Client: The target is a DUF4254 domain-containing protein from Nocardia huaxiensis, possibly just one domain of it. Where does my minibinder sit?

Target: MKLSSELWADHRRRRLEPPAPTESAFPTGEALLSAIRNHHIDDHPLTRYANKLGTVHRLLLKIPGTRTMLGIERVELIHAIDSWARTGDPTRQSCGSLGARIDLIAETQVRAYHLLMSEDPGDPRVHAAWHDLAQLVDDYTCATAESAS

Starting binder: SRRIEEVLSIIEAFAERFEEEVRAVREEGGGSESSRRRISRIKQAFVIAVDALIDLIRVLLASSSSSS

The predicted pose of the binder on its target:
């Protein structure tokens, strides 16, 4: 494997970059993604909810017969996130449902990962899924930066 | 071991495809602001995908060491 490309240089730099100061009430997109993957779960309500949403979406792919029960849990998690946003500091308010936004991130990462492991890496659907996820993470970052002002 | 090698192969294929995308955007738009934004999105998608695959490799390595 060659590590000469601009992409690998940027990836290495990002992995070695010091963590941003925790000035925001919101976790970073990276922290959400890590929690959804069940890799690292910060001590924050949103990353804990994101971790549970990741588990829900993985089970939905694996055991379709449990769709009704998992659908209820999914909705409850979305509402819990939205309740957290409403009952906290006014700076945590955002336009639209934060729960729906984090749920979509969780669903999209789980789907993108599933496609990657089940299809040809060169399949356009696989690449499109990861591009969709990147867009959703950027949208979350912008939305929570405005709310945390 | 064979699964780890498969994941590494997937990472390599992704890197090649994302490099092609960056190259194509630069050839179409040069240094334009639109081209720079597109390249930034490609880099973000690459980082997110590779991070997920690295986490899988860590899980696979942990499973292998527990069998020894």
């Amino acid at each position: 494997m060659k590590l000469s490309s601009e992409l690998w240089a940027d990836h290495r730099r990002r992995r070695l970059e010091p963590p941003a100061p925790t000035e925001s009430a919101f976790p970073t997109g990276e922290a959400l993604l890590s929690a959804i993957r069940n890799h690292h779960i910060d001590d924050h309500p949103l990353t804990r909810y994101a971790n549970k949403l990741g588990t829900v979406h993985r089970l939905l792919l694996k055991i379709p017969g449990t769709r009704t029960m998992l659908g209820i849990e999914r909705v409850e998690l979305i509402h819990a996130i939205d309740s957290w946003a409403r009952t906290g500091d006014p700076t945590r308010q955002s336009c639209g449902s934060l729960g729906a936004r984090i749920d979509l991130i969780a669903e999209t990462q789980v789907r993108a990962y599933h496609l990657l492991m089940s299809e040809d890496p060169g399949d356009p659907r696989v690449h499109a899924a990861w591009h969709d996820l990147a867009q959703l993470v950027d949208d979350y970052t912008c939305a929570t930066a405005e709310s945390a002002s | 071991s064979r699964r780890i090698e498969e994941v590494l192969s997937i990472i390599e294929a992704f890197a090649e495809r994302f490099e092609e995308e960056v190259r194509a955007v630069r050839e179409e738009g040069g240094g334009s602001e639109s081209s720079r934004r597109r390249i930034s999105r490609i880099k973000q998608a690459f980082v997110i995908a590779v991070d997920a695959l690295i986490d899988l490799i860590r899980v696979l390595l942990a499973s292998s060491s527990s069998s020894s």

Consultant: Its two helices cover a mostly helical site, where the target's Trp8, Leu116 and Trp130 offer hydrophobic surface and its Glu6, Arg15 and Arg37 offer charge. All structures and binding changes here come from a prediction model's scoring of the interface, not from experiments.

Client: What does R41K/D55E do to the starting design?

Consultant: It is expected to hurt badly. In the second helix, binder Arg41 only grazes the target, while Asp55 forms a salt bridge with target Arg37 and rests against His39. Both mutations preserve charge, yet the candidate cannot be placed reliably, leaving the cause unclear.

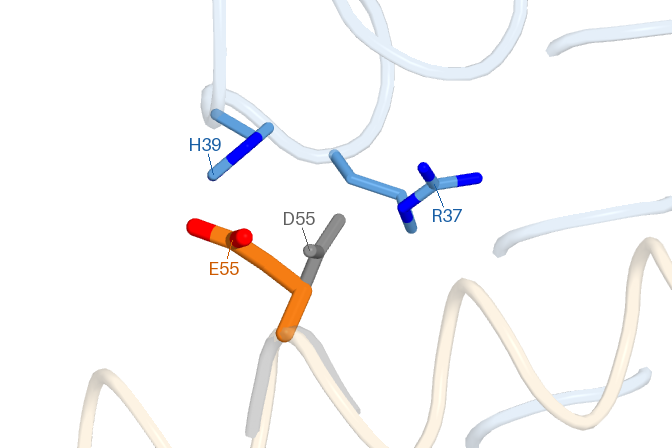
D55E overlaid on the earlier pose near target Arg37 and His39, with the old side chain gray, the new orange and target residues blue. Here and below, any dashes link polar atoms that lie close in one sampled model; some don't hold up in repeat predictions, and the text doesn't count them.

Client: And E21I/K43A?

Consultant: By the model, this candidate is far less likely to bind. Binder Glu21, in the first helix, hydrogen-bonds to target His131, and binder Lys43 pairs with target Glu6. Neither replacement can make those polar links, which may explain the uncertain pose.

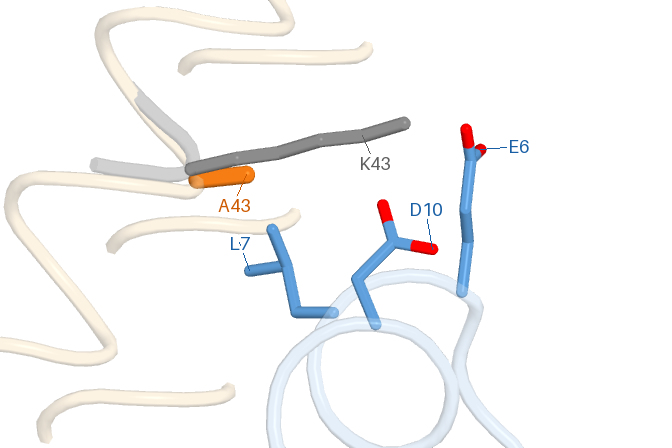
K43A overlaid on the earlier pose near target Glu6, Leu7 and Asp10.

Client: How does E12Q/A52G fare?

Consultant: It is inferior by the score. Binder position 12 loses touch with target Met1. Position 52 trades packing against target Trp130 for a backbone hydrogen bond to Tyr113. Glycine's flexibility could also loosen the helix.

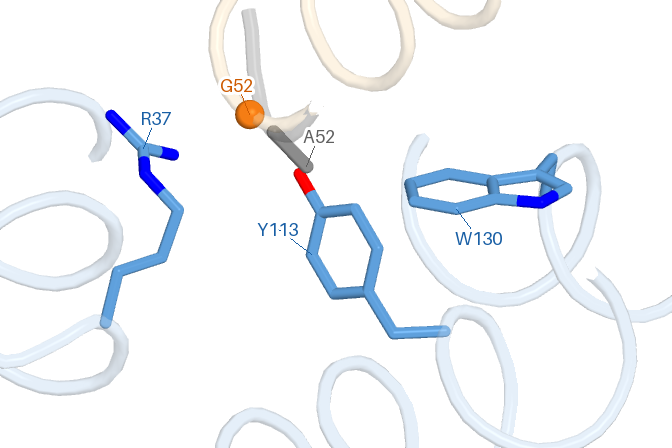
A52G with target Arg37, Tyr113 and Trp130.

Client: What about E19Y/I54V?

Consultant: A weaker binder is expected. Binder Glu19 hydrogen-bonds to target Ser5 and touches Leu7; tyrosine lies against Ser4 instead. Binder position 54 loses its faint contact with target His11. The missing hydrogen bond is a plausible cost.

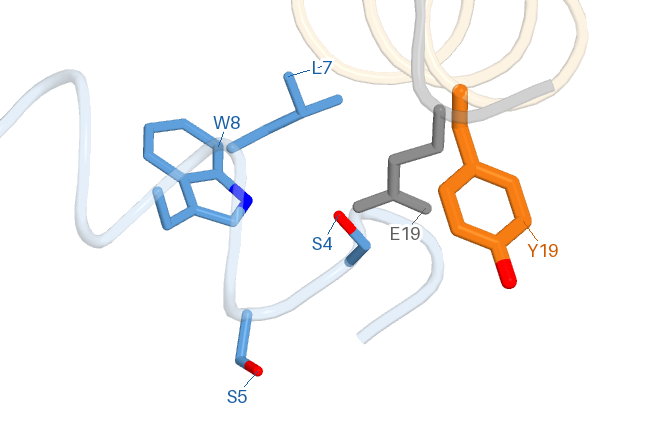
E19Y with target Ser4, Ser5, Leu7 and Trp8.

Client: Suppose I make F46K/L53F?

Consultant: That candidate is greatly inferior by the score. Binder Phe46 nestles against target Leu7 and Trp8, a greasy patch that lysine fails to hold. Binder Phe53 extends leucine's contact with target Leu116 to Met117 and Trp130, apparently without compensating.

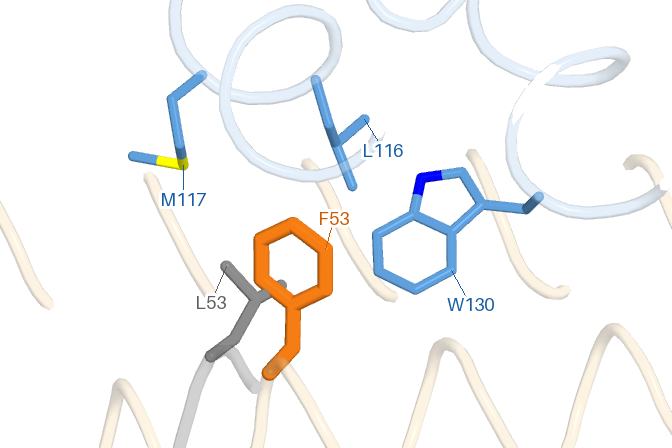
L53F with target Leu116, Met117 and Trp130.

Client: Where does F46Y/I48V land?

Consultant: The model makes it much less likely to bind, and its pose is unreliable. Binder Ile48 sits among target Leu33, Trp130, Leu133 and Ala134. Valine may underfill that space, or tyrosine's hydroxyl may suit the hydrophobic surroundings of binder position 46 poorly.

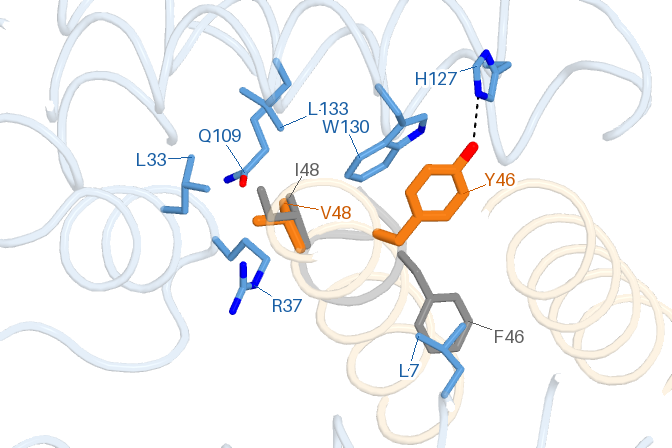
I48V and F46Y with target residues including Leu7, Leu33, Trp130 and Leu133.

Client: What happens with A15V/D51Y?

Consultant: The pair is expected to hurt severely. Binder Ala15 fits against target Trp8, while binder Asp51 hydrogen-bonds to target His11 and pairs with Arg15. Valine might crowd the tryptophan, and tyrosine forfeits the charge, but there is no trustworthy pose to confirm either explanation.

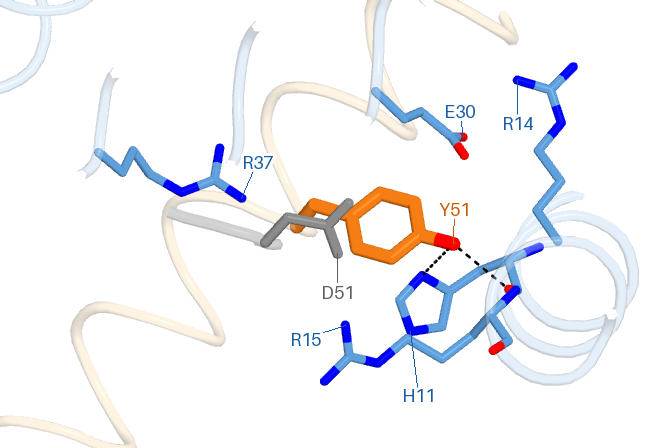
D51Y with target His11, Arg14, Arg15, Glu30 and Arg37.

Client: And R17G/E21R?

Consultant: It is expected to be a much weaker binder. Glycine removes the side chain lying against target His127, and arginine reverses the charge of the binder residue bonded to target His131. The new placement is too doubtful to interpret.

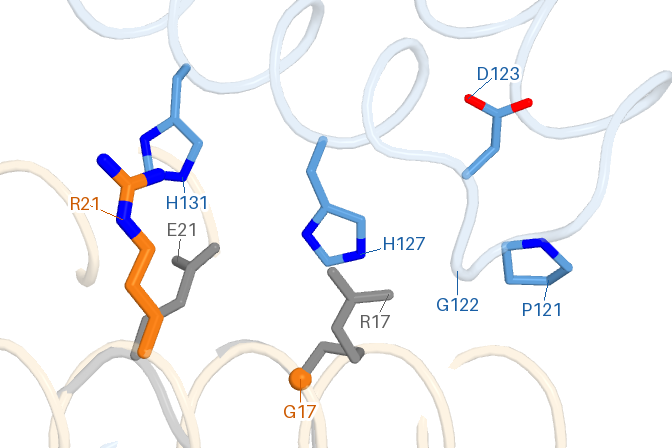
E21R and R17G overlaid on the earlier pose near target Pro121, His127 and His131.

Client: What about I10R/R17G?

Consultant: This candidate is more likely to bind, by the model, and becomes the running best, with both mutations carried forward. In the first helix, binder Ile10 offers only hydrophobic contact. Arginine still lies along target Met117 and Pro121 but adds hydrogen bonds to the backbone of Leu116 and Glu119. Binder Gly17 merely brushes target His127. The new bonds plausibly drive the gain, though neither mutation appears alone.

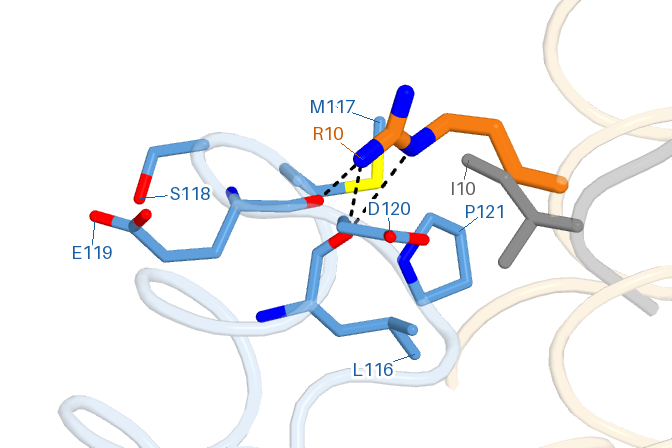
I10R with the target stretch from Leu116 to Pro121.

Client: On that design, what does E12D/D55T do?

Consultant: By the score, it is far inferior. Binder position 12 has no lasting contact either way. Binder Thr55 keeps target His39 but exchanges the Arg37 salt bridge for a hydrogen bond, and binder Arg58 stops leaning on His39. The lost charge pairing may matter.

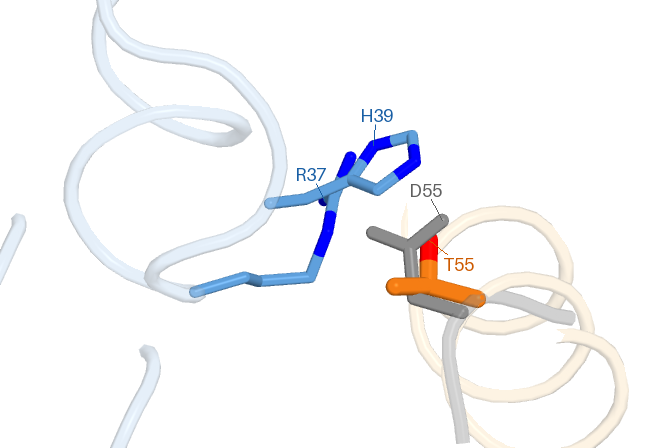
D55T with target Arg37 and His39.

Client: How about E19W/A49L?

Consultant: Expect a far weaker binder than the running best. Binder Trp19 gives up target Ser5 and Leu7 for Leu3. Binder Leu49 retains target Trp130 and reaches Leu116, but binder Phe14 loses Trp130, suggesting that the added bulk disturbs its neighbor.

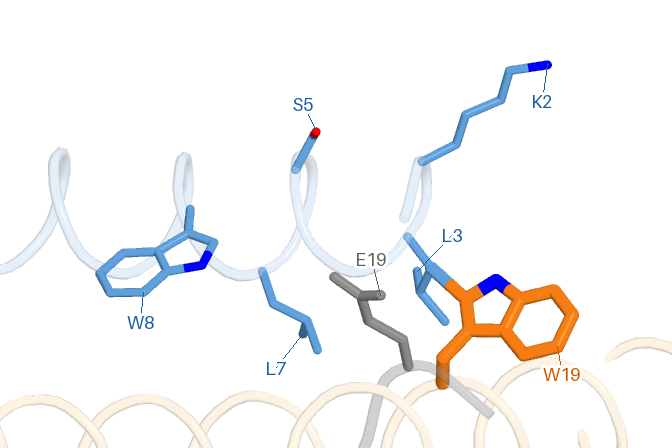
E19W with target Leu3, Ser5, Leu7 and Trp8.

Client: And D55N/R58Y?

Consultant: These mutations are expected to hurt. Binder Asn55 hydrogen-bonds to target His39 but loses the Arg37 salt bridge. Binder Tyr58 removes a like-charge encounter with target Arg15, yet sacrifices arginine's hydrogen bond to His39. The losses seem to outweigh that relief.

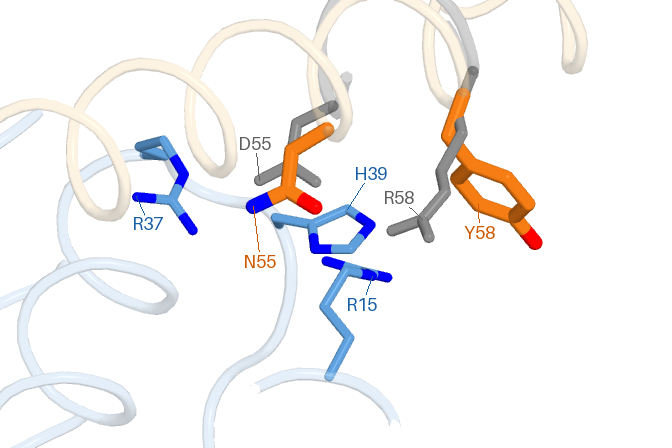
D55N and R58Y with target Arg15, Arg37 and His39.

Client: What comes of R10K/A52I?

Consultant: Binding is much less likely, by the model. Binder Lys10 reproduces arginine's contacts. Binder Ala52 touches target Tyr113 in the running best; isoleucine also reaches Arg37, Gln109 and Trp130, while binder Ala45 loses Trp130. Crowding is possible, but the contacts give no firm explanation.

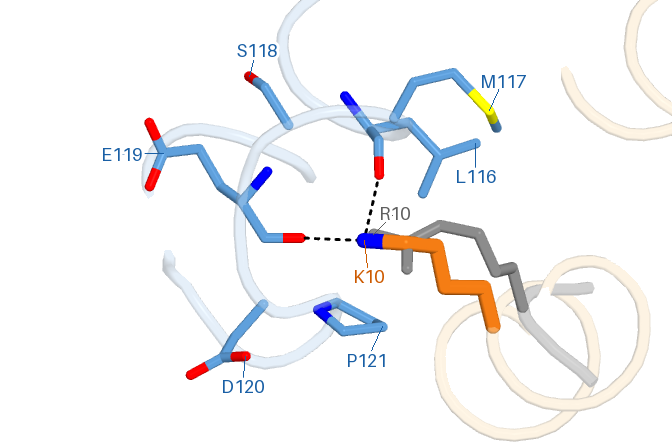
R10K with the target stretch from Leu116 to Pro121.

Client: What about V7K/L8A?

Consultant: The score is essentially level, so the running best stays. Binder Lys7 meets target Met117 more fully than valine does, and position 8 stays off the interface. This early part of the first helix seems tolerant.

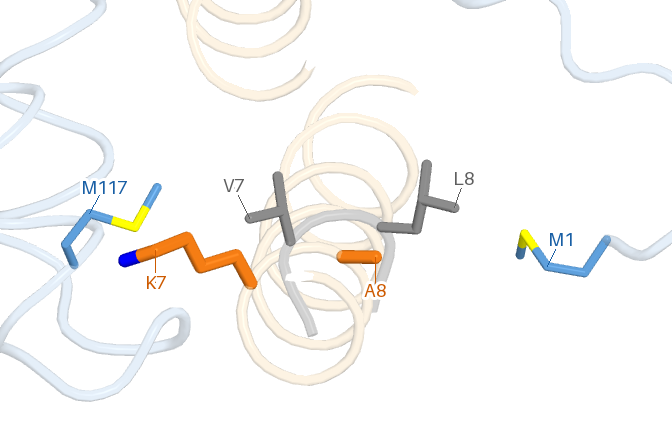
V7K and L8A with target Met1 and Met117.

Client: And K43Y/A52W?

Consultant: This candidate is expected to bind far more weakly. Binder Tyr43 replaces the salt bridge to target Glu6 with a hydrogen bond. Binder Trp52 spreads across target Arg37, Gln109 and Tyr113, while binder Arg58 loses His39. Lost charge or excess bulk could be responsible.

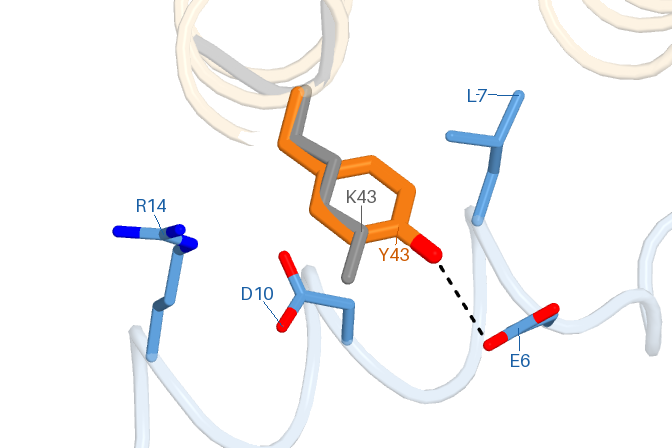
K43Y with target Glu6, Leu7, Asp10 and Arg14.

Client: How does E12G/D55L compare?

Consultant: It is markedly inferior by the score. Binder Leu55 touches target His39 but cannot pair with Arg37, and binder Arg58 again loses His39. Binder position 12 stays out of contact, though glycine there might destabilize the helix.

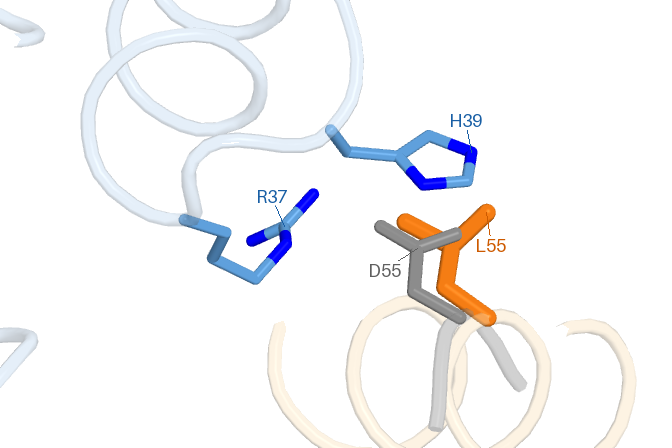
D55L with target Arg37 and His39.

Client: What does F18S/V50I do?

Consultant: It is expected to help greatly, and both mutations join the running best. Binder Phe18 lies against target His127 and His131; serine only skims Leu7 and His127, while binder Glu21 now rests against His127. Binder Ile50 keeps valine's partners, target Trp8 and His11, perhaps filling the space better. Either mutation could account for the gain.

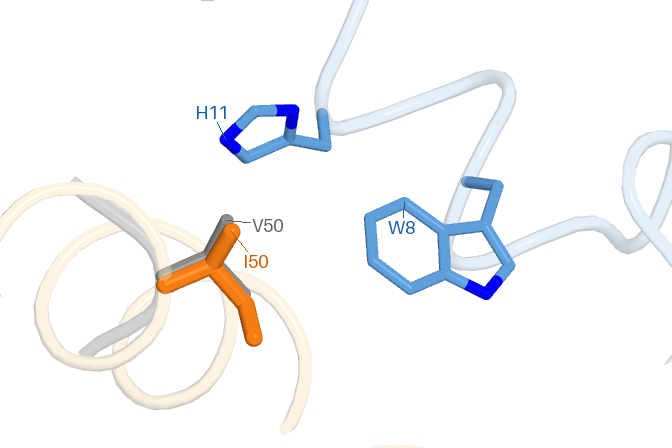
V50I with target Trp8 and His11.

Client: Which design is best overall?

Consultant: That one, carrying I10R/R17G/F18S/V50I. It is far superior to the start by the score, and its predicted interface is confident.

Final binder: SRRIEEVLSRIEAFAEGSEEEVRAVREEGGGSESSRRRISRIKQAFVIAIDALIDLIRVLLASSSSSS

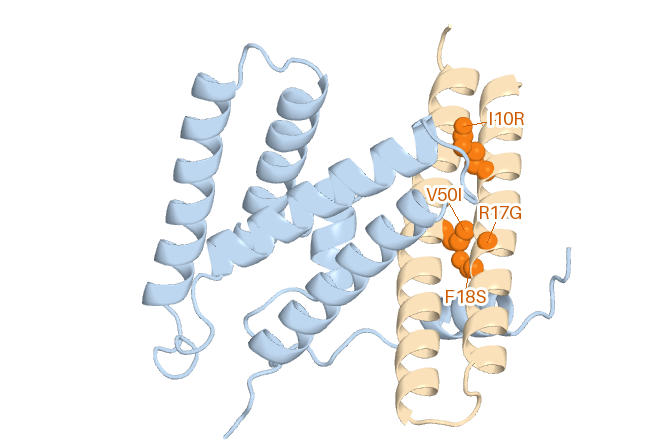
The final complex, with the target pale blue, the binder pale orange and side chains differing from the start as orange spheres.

Client: So what does this target want from a binder?

Consultant: The predictions favor a closely fitted hydrophobic center: binder Phe46 and Ile50 against target Trp8, and binder Phe14 and Ile48 around target Trp130, with small alanines at binder positions 15, 49 and 52. They favor a long, positive hydrogen-bond donor at binder position 10, reaching the target backbone at Leu116 and Glu119, and accept small residues at binder positions 17 and 18.

Around that center, they favor binder Lys43 opposite target Glu6, binder Asp51 and Asp55 opposite target Arg15 and Arg37, and binder Glu19 and Glu21 bonded to target Ser5 and His131. Every candidate replacing Asp55 is predicted to be worse, even with glutamate, so length may matter alongside charge. The predictions argue against removing these polar links, putting charge at binder position 46 or enlarging the central alanines. Because the mutations come in pairs, each single-position preference remains an inference.